# Fitting an antibody Fv to an acidic site on an ArsR family regulator

An acidic protein surface poses a problem of exchange: its carboxylates are well solvated, and a binder that covers them must replace the lost water with hydrogen bonds or countercharges while also fitting the nonpolar groups between them. The target here, an ArsR family transcriptional regulator from Nitrososphaerota, presented such a surface across helices and loops. All structures and binding effects described below were computed, and none was measured.

Target sequence: MEKSDLEAKKIIDNLFDPEISEILAEMENGPKHCTFLSEKFGIMPEDLQDKLSYLIQHKFVSQDGSLDNVQYSVDSEKLSEIMESGHNYKNVEDGLAKMDSFLN

Starting Fv: VH: QVQLQQSGPRLVRPSQTLSLTCAISGDSVTSSGSTWNWIRQSPSRGLEWLGYTRYYKYWRNDYAVSVKSRITVNPDTSRNQFTLQLNSVTPEDTALYYCARGDPSGELDYWGQGTLVTVSS VL: QSALTQPASVSGSPGQSITISCTGTSSDIEKRQSISWYQQHPDKAPKVLLYYVSERASGVSSRFSGSKSGNTASLTISGLQAEDQADYHCSSTESYGKYVFGGGTKLTVL

Here is the predicted structure of the unmutated complex.
């Protein structure tokens, strides 16, 4: 398995993590403040940043601001790009269906 | 419904260790959405946050600078509780001690009943 | 000294509105969203009234409201009632769990 395929698979595994995918769905219509997400999902702001860290590192999620005044947003175009790459994992059809639901 | 129940001695001699316990019901000491705090109150200093423990992947602690060298806050998962240990106490540590839960919105939403601790010879 | 400054006491008559101020640094108040207010009756633990500057905790009367301007947060109690006689504390948190408190304000209802 190529290194780039392992990274794409890891990104897909993050995107289909049930908790992460629910957080991403909240940003479907635009940026959300960290306090809104923290309150809704019962997670501390620093833990929220840690949970999203891999997606932030690879720029599928971006953050603006600092400390307890951070906004998060999702790069929907970048997510669509990774899905179209056709990276294989346990079930391609299930993965694509979940990603399509998120992006639409 | 979350409830916090405090216990521990009310009289401690100077130079000894103050130990208090806070038992939790209605939530777990390992809940990722909660911090487990100790706060004290005195007429001269008002409310003073001392420190917390919390769990996210591993146990995490933070303490007020004023007591950092003398304080430990420990969880006990088997009893669903957490403790305060404050070493080398002096009469300046005489106060009403509270435990409290912090939530992701930054409020201390549930408090124990309070324990008045006197440090005296 | 307290990191946040509150008046030591305020007073009002039933039916009046009163405001309690809480002043700190830009980093503790102006730039901070996690600002809370607590009510404490004698011999009782504090009870949260407001969080995020102005959001009311569950079960808190709409007579309690909060605001912030510059480095000062404010608690306003309208329609003052005898049971509002208590101590009031403001707080700010840096990293959710590192709380700083004001010195407290004793409210007397005449």
């Amino acid at each position: 398995m190529e290194k780039s395929d392992l990274e794409a698979k890891k990104i897909i595994d993050n995107l289909f993590d049930p908790e992460i995918s629910e957080i991403l769905a909240e940003m479907e219509n635009g940026p959300k403040h960290c306090t809104f997400l923290s309150e809704k999902f019962g997670i501390m702001p620093e833990d929220l940043q840690d949970k999203l860290s891999y997606l932030i590192q690879h720029k599928f999620v971006s953050q603006d601001g600092s400390l307890d005044n951070v906004q998060y947003s999702v790069d929907s175009e970048k997510l669509s790009e990774i899905m179209e790459s056709g990276h294989n994992y346990k079930n391609v059809e299930d993965g694509l269906a979940k990603m399509d639901s998120f992006l639409n | 419904q979350v409830q916090l129940q405090q216990s521990g001695p009310r009289l401690v001699r100077p130079s000894q260790t103050l130990s208090l316990t806070c038992a939790i019901s209605g939530d777990s000491v390992t809940s990722s959405g909660s911090t487990w705090n100790w706060i004290r109150q005195s007429p001269s200093r008002g409310l003073e946050w001392l420190g917390y423990t919390r769990y996210y992947k591993y146990w995490r602690n933070d303490y007020a600078v004023s007591v950092k060298s003398r304080i430990t806050v420990n969880p006990d998962t088997s009893r669903n509780q957490f403790t305060l240990q404050l070493n080398s106490v002096t009469p300046e540590d005489t106060a009403l001690y509270y435990c409290a839960r912090g939530d992701p919105s930054g409020e201390l939403d549930y408090w124990g009943q309070g324990t008045l601790v006197t440090v005296s010879s | 000294q307290s990191a946040l400054t509150q008046p030591a006491s305020v007073s009002g008559s039933p039916g009046q509105s009163i405001t309690i101020s809480c002043t700190g640094t830009s980093s503790d108040i102006e730039k901070r969203q996690s600002i809370s207010w607590y009510q404490q009756h004698p011999d009782k633990a504090p009870k949260v009234l407001l969080y995020y500057v102005s959001e009311r905790a569950s079960g808190v009367s709409s007579r309690f409201s909060g605001s912030k301007s510059g480095n000062t947060a404010s608690l306003t109690i309208s329609g003052l009632q005898a049971e509002d006689q208590a101590d009031y504390h403001c707080s700010s948190t840096e990293s959710y769990g590192k709380y700083v408190f004001g010195g407290g304000t004793k409210l007397t209802v005449l």

HC and LC denote the binder's heavy and light chains. Numbering runs sequentially along each chain and follows no antibody convention.

In the starting model, HC Arg54 formed salt bridges with target Glu46 and Asp47, and HC Lys57 with target Asp50. HC Thr35 and Pro104 lay against target Met44, while the backbone of HC Gly33 hydrogen-bonded to that of target Gly42. The LC reached target His33, Thr35 and Glu39 and the loop bearing Asp68. Each trial mutated the best design so far, called the incumbent, and was judged against it.

Trial 1. Tyrosine in place of HC Arg54, with serine in place of HC Tyr56, was predicted to be severely damaging. The arginine had paired with target Glu46 and Asp47, and Tyr56 had rested on target Asp47 and Asp50, hydrogen-bonding to the latter. The variant could not be placed reliably, so the loss of both charge pairing and packing was only a likely explanation.

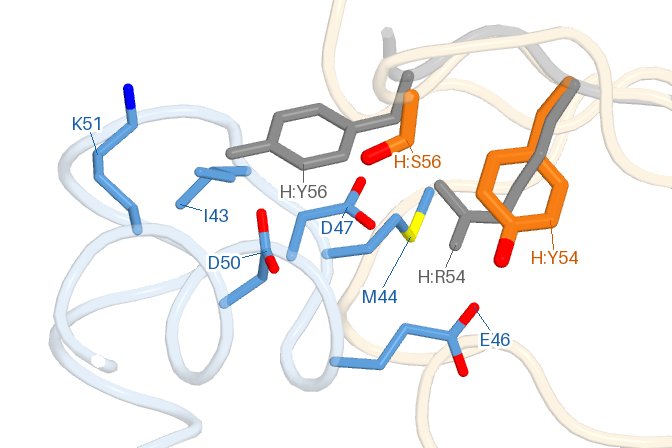
Tyrosine in place of HC Arg54 and serine in place of HC Tyr56 are overlaid on the earlier pose near target Glu46, Asp47 and Asp50, with old side chains gray, new ones orange and target residues blue. In every panel, a dashed line is a polar contact in that particular model; only those that persist from model to model count as bonds in the text.

Trial 2. With tyrosine in place of LC Gln33 and glutamate in place of LC Tyr96, predicted binding was greatly reduced. The glutamine had hydrogen-bonded to target His33 and Asn69, and Tyr96 had contacted target Pro45 and Asp68. No dependable model emerged, although another carboxylate near this acidic surface could plausibly have been repelled.

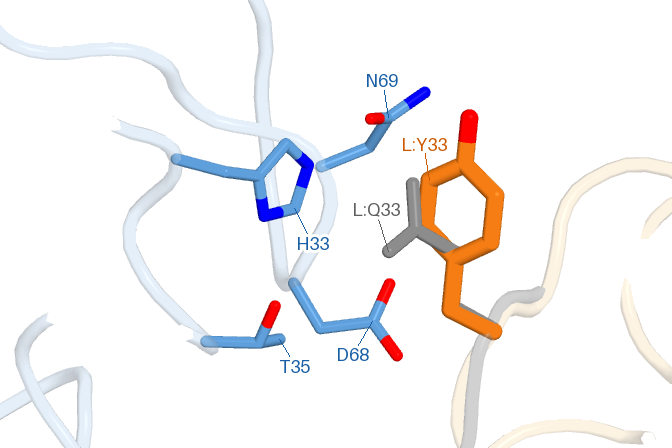
Tyrosine in place of LC Gln33 is overlaid on the earlier pose near target His33, Asp68 and Asn69.

Trial 3. Glutamate in place of HC Tyr58, arginine in place of HC Glu107 and tyrosine in place of LC Arg32 were together expected to help, and the variant became the incumbent. LC Arg32 had packed against target Asp68 without a salt bridge, whereas the tyrosine also covered target Leu67, a suitable nonpolar partner for a ring. Neither HC position touched the target steadily before or after. Elsewhere, HC Pro104 and LC Tyr52 gained contact with target Glu39, and LC Tyr96 with target Glu46. No single mutation could be credited.

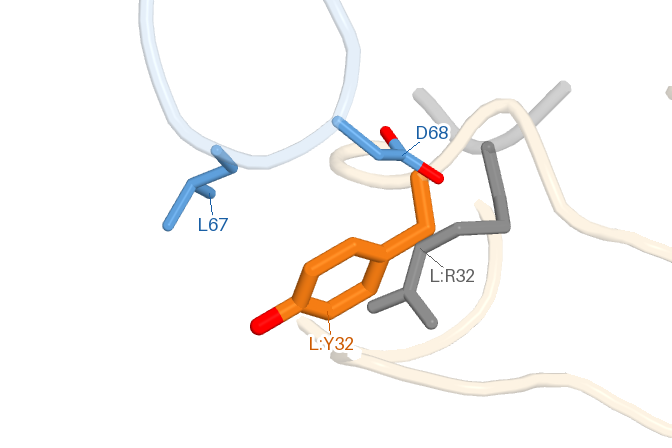
Tyrosine in place of LC Arg32 is shown with target Leu67 and Asp68.

Trial 4. A variant with alanine in place of HC Pro104 and asparagine in place of LC Gln33 was predicted to bind worse. Alanine still met target Ser38 and Met44 but lost Glu39, Gly42 and Ile43. Asparagine kept a backbone hydrogen bond to target Asp68 but no longer reached Asn69. A new salt bridge from HC Arg60 to target Asp47 apparently did not repay the packing lost with the smaller side chains.

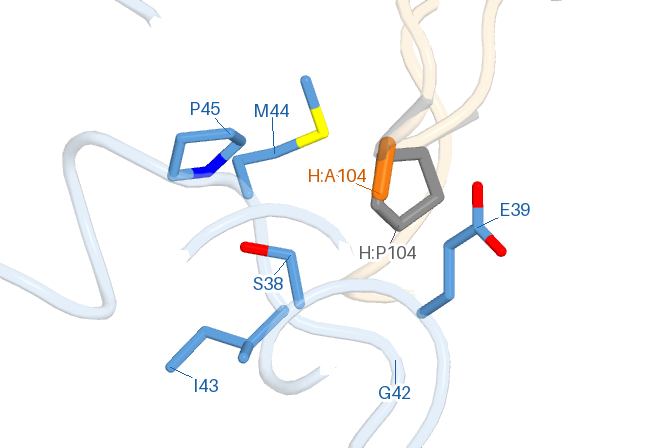
Alanine in place of HC Pro104 is shown with target Ser38, Glu39 and Met44.

Trial 5. Serine in place of HC Lys57, combined with glycine in place of HC Pro104, was expected to hurt badly. The mutations removed the countercharge to target Asp50 and the ring that had lain between target Ser38 and Met44. Glycine may also have loosened CDR-H3, but the bound arrangement was too uncertain to interpret.

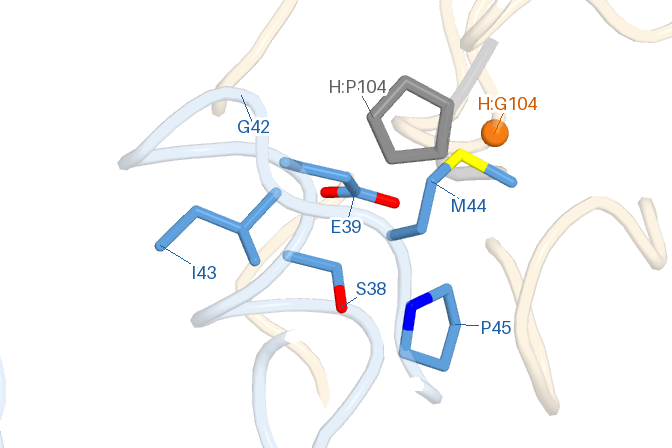
Glycine in place of HC Pro104 is shown with target Ser38, Gly42 and Met44.

Trial 6. With histidine in place of HC Arg54 and tryptophan in place of LC Tyr52, predicted binding was improved, and both mutations were carried forward. Histidine exchanged the salt bridges to target Glu46 and Asp47 for a hydrogen bond to Asp47 and packing against Met44. Tryptophan gave up the tyrosine's contact and hydrogen bond with target Glu39, but its broader ring spanned target His33, Thr35 and Asp68. HC Ser32 also gained a backbone hydrogen bond with target Met44, while HC Pro104 lost target Ile43. Close-fitting rings may have been worth more than the polar interactions they displaced.

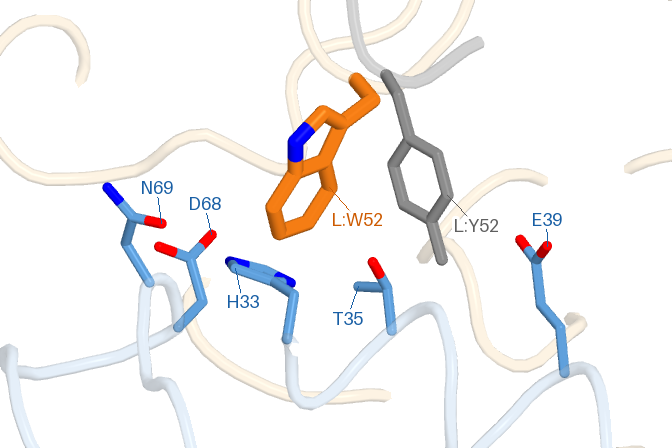
Tryptophan in place of LC Tyr52 is shown with target His33, Thr35, Glu39 and Asp68.

Trial 7. Arginine in place of HC Tyr56, glycine in place of HC Pro104 and aspartate in place of LC Gln33 were predicted to be highly damaging. In the incumbent, the tyrosine lay against target Ile43, Asp47 and Lys51, the proline against Ser38, Glu39 and Met44, and the glutamine beside Asp68 and Asn69. No trustworthy pose was found. Losing the rings and setting an acid beside target Asp68 were both possible causes.

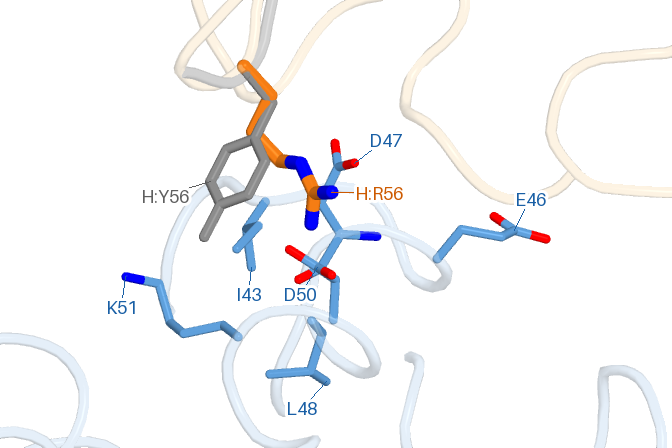
Arginine in place of HC Tyr56 is overlaid on the earlier pose near target Ile43, Asp47 and Lys51.

Trial 8. Valine in place of HC Ser32 and lysine in place of LC Ser34 sharply reduced predicted binding. The HC serine had hydrogen-bonded to the backbone of target Gly42 and Met44, and the LC serine to target Asp68. The new contacts could not be established, but valine lacks a hydroxyl, and lysine may have been too long despite its complementary charge.

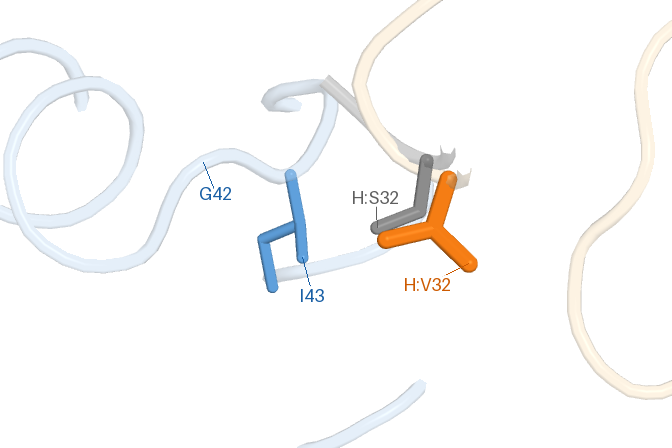
Valine in place of HC Ser32 is shown with target Gly42 and Ile43.

Trial 9. Given valine in place of HC Arg60 and lysine in place of LC Ser95, the Fv was predicted to bind far worse. The incumbent's arginine formed a salt bridge with target Asp47, while the serine only grazed target Glu46. The variant had no reliable pose; a new cation near one acid apparently could not make up for an established pair at another.

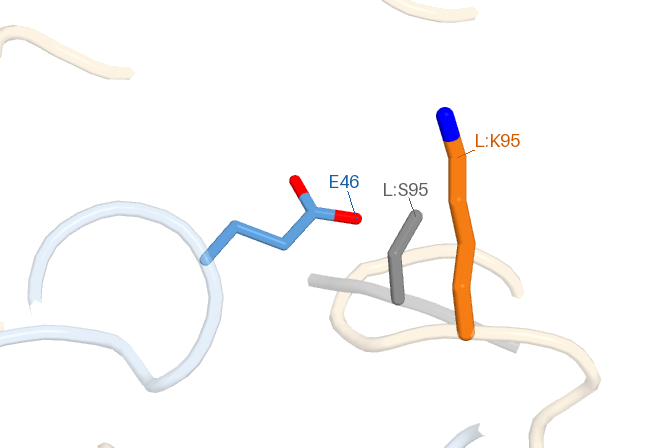
Lysine in place of LC Ser95 is shown with target Glu46.

Trial 10. Tryptophan in place of HC Gly33, arginine in place of HC Tyr56 and histidine in place of HC Arg60 were expected to hurt greatly. These positions had supplied, respectively, a backbone hydrogen bond to target Gly42, packing around Ile43 and the salt bridge to Asp47. An indole might have obstructed the close approach of the backbones, though no convincing complex was available to show it.

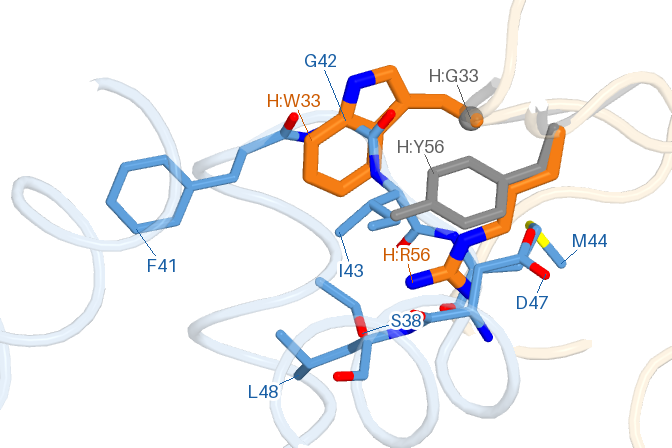
Tryptophan in place of HC Gly33 and arginine in place of HC Tyr56 are overlaid on the earlier pose near target Gly42, Ile43 and Asp47.

Trial 11. With lysine in place of LC Tyr32 and tyrosine in place of LC Trp52, predicted binding was reduced. Lysine touched target Asp68 without forming a salt bridge, and both it and LC Lys31 lacked the former packing on target Leu67. The restored tyrosine recovered target Glu39 but surrendered His33 and Asp68. In addition, HC Ser32 lost its bond to target Met44, and HC Lys57 approached the like charge of target Lys51. The result was consistent with a benefit from aromatic coverage of the target loop.

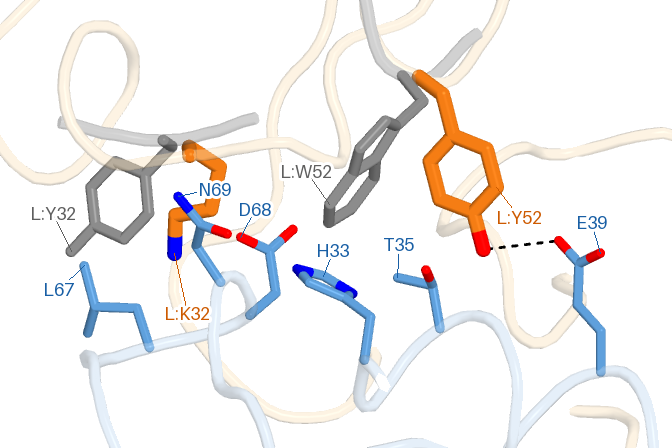
Lysine in place of LC Tyr32 and tyrosine in place of LC Trp52 are shown with target His33, Glu39, Leu67 and Asp68.

Trial 12. Aspartate in place of HC Gly33, together with isoleucine in place of HC Ser34, was predicted to be very damaging. The glycine had bonded to the backbone of target Gly42, and the serine had only brushed target Met44. Larger side chains may have crowded this part of CDR-H1, but the variant's position remained unresolved.

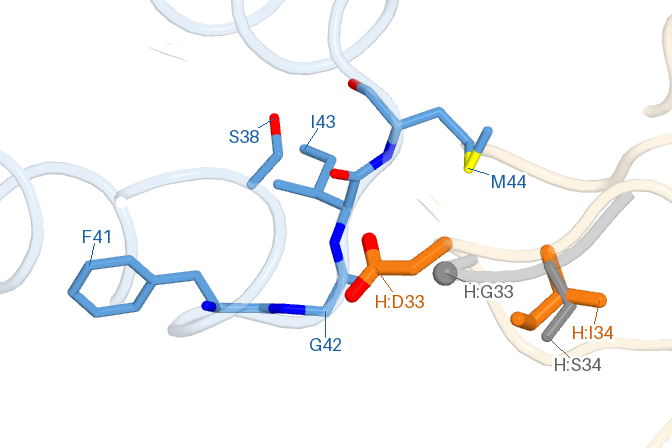
Aspartate in place of HC Gly33 and isoleucine in place of HC Ser34 are overlaid on the earlier pose near target Gly42 and Met44.

Trial 13. Glycine in place of LC Ser34 and arginine in place of LC Tyr96 were predicted to be tolerated, with binding about unchanged, and the incumbent was retained. Glycine lost the side-chain hydrogen bond to target Asp68 but preserved the backbone one. Arginine stayed against target Glu46 without the tyrosine's packing on Met44 or hydrogen bond to Asp47. Either those interactions mattered little, or the added positive charge offset their loss.

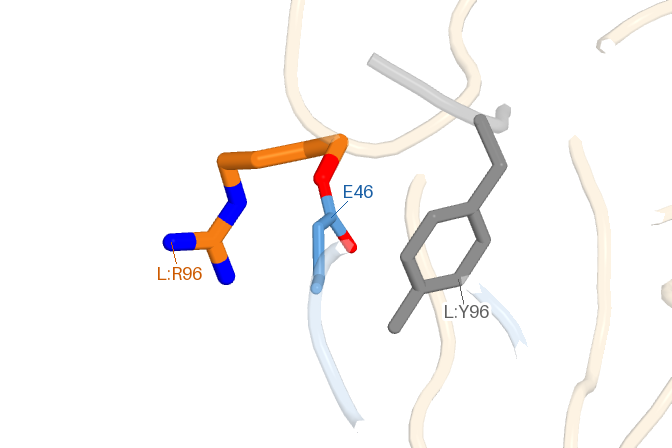
Arginine in place of LC Tyr96 is shown with target Glu46, the old binder being overlaid on the new pose.

Trial 14. The Fv bearing lysine in place of HC Ser32 and phenylalanine in place of HC Pro104 was predicted to bind much worse. Phenylalanine kept the proline's partners and added target Pro45, but lysine merely leaned on target Gly42, forfeiting the hydrogen bonds to Gly42 and Met44. HC Lys57 also drew near target Lys51. Extra packing probably could not compensate for the lost bonds or for proline's restraint on the loop.

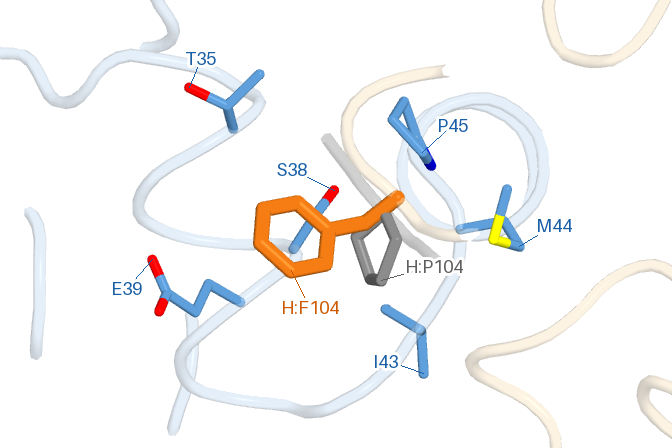
Phenylalanine in place of HC Pro104 is shown with target Ser38, Glu39, Met44 and Pro45.

Trial 15. Methionine in place of HC His54 and tyrosine in place of LC Trp52 left predicted binding greatly reduced. No pose could be assigned with confidence. Methionine could hardly reproduce the histidine's hydrogen bond to target Asp47, and tyrosine had previously failed to span target His33 and Asp68. The milder result of trial 11 suggested a role for HC His54, although the accompanying mutations differed.

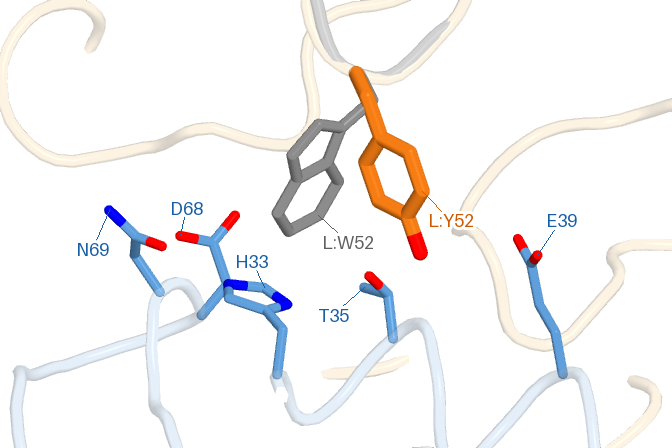
Tyrosine in place of LC Trp52 is overlaid on the earlier pose near target His33, Thr35 and Asp68.

Trial 16. Threonine in place of HC Pro104, asparagine in place of LC Tyr32 and leucine in place of LC Tyr96 were expected to hurt severely. Threonine lost target Glu39, while asparagine lost target Leu67 and scarcely reached Asp68. Leucine retained packing on target Met44 and Glu46, trading the hydrogen bond to Asp47 for a backbone bond to Glu46. Unmutated residues suffered too: HC Ser32 lost its bond to target Met44, and LC Trp52 left target His33, suggesting a wider loosening.

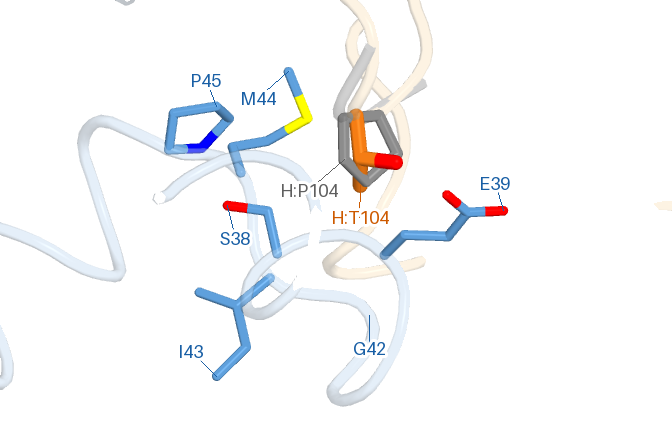
Threonine in place of HC Pro104 is shown with target Ser38, Glu39 and Met44.

Trial 17. Threonine in place of both HC Ser32 and HC Asp103 was predicted to be advantageous, giving a new incumbent. HC Thr32 retained a hydroxyl and the bonds to the backbone of target Gly42 and Met44. HC Thr103, like the aspartate, made only glancing contact, but HC Arg107 now formed a salt bridge with target Glu39, and HC Pro104 reached target Pro45. Removing a carboxylate may have reduced repulsion or freed the arginine, although neither mutation was tested alone.

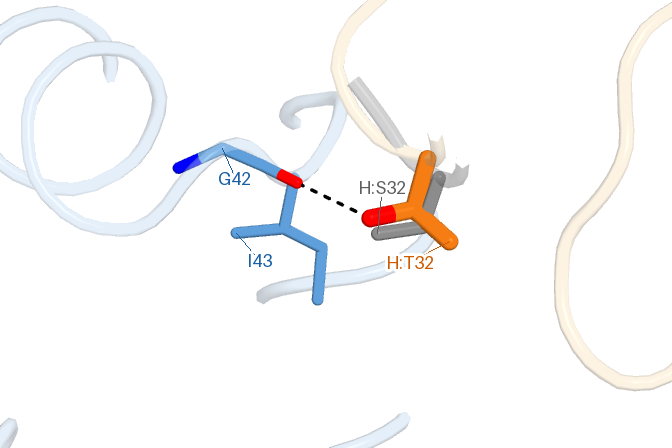
Threonine in place of HC Ser32 is shown with target Gly42 and Ile43.

Trial 18. With asparagine in place of HC Tyr56 and tryptophan in place of LC Tyr32, the Fv was predicted to bind far worse. The HC tyrosine had covered target Ile43 and Asp47, and the LC tyrosine target Leu67 and Asp68. Asparagine may have been too small or tryptophan too large; without a credible pose, the cause stayed open.

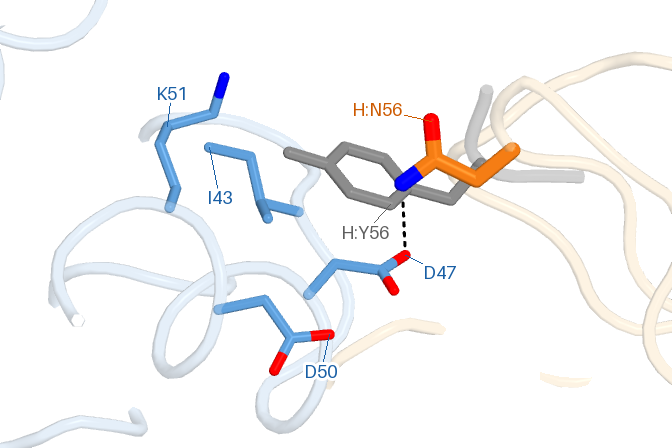
Asparagine in place of HC Tyr56 is shown with target Ile43, Asp47 and Asp50.

The best design was the incumbent from trial 17, which accumulated the mutations of trials 3, 6 and 17. It was predicted to bind far better than the starting Fv, with moderate confidence in its modelled interface.

Final Fv: VH: QVQLQQSGPRLVRPSQTLSLTCAISGDSVTSTGSTWNWIRQSPSRGLEWLGYTHYYKEWRNDYAVSVKSRITVNPDTSRNQFTLQLNSVTPEDTALYYCARGTPSGRLDYWGQGTLVTVSS VL: QSALTQPASVSGSPGQSITISCTGTSSDIEKYQSISWYQQHPDKAPKVLLYWVSERASGVSSRFSGSKSGNTASLTISGLQAEDQADYHCSSTESYGKYVFGGGTKLTVL

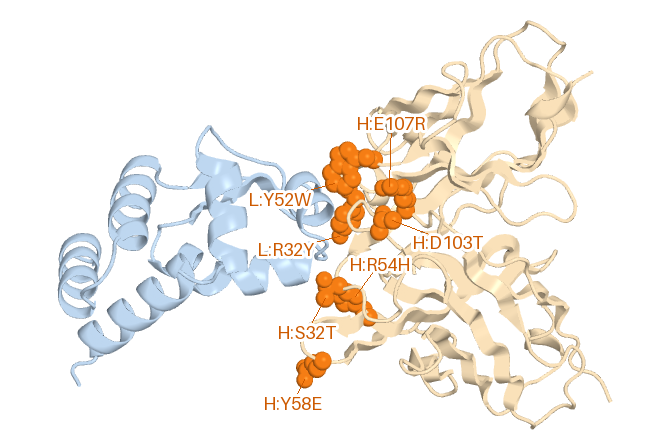
The whole final complex is shown with the target pale blue, the binder pale orange and side chains that differ from the start as orange spheres.

For this target, the predictions favored a close approach to the segment from Gly42 to Met44, using a small hydroxyl residue at HC 32, glycine at HC 33 and proline at HC 104. Around it they favored fitted rings: HC His54 and Tyr56 against target Met44, Ile43 and Asp47, LC Tyr32 against target Leu67 and Asp68, and LC Trp52 across target His33, Thr35 and Asp68. Positive charge appeared most useful where it had a definite partner, as HC Lys57, Arg60 and Arg107 had in target Asp50, Asp47 and Glu39, respectively. LC 33 and 34 held target Asp68 through backbone hydrogen bonds, and LC 34 and 96 accepted glycine and arginine as a pair.

The predictions disfavored bulky residues at HC 32 to 34, replacement of HC Pro104 or Tyr56, new acids facing the site, and cations added at the expense of fit. Because every trial combined mutations, these preferences were better supported for the combinations than for any one residue.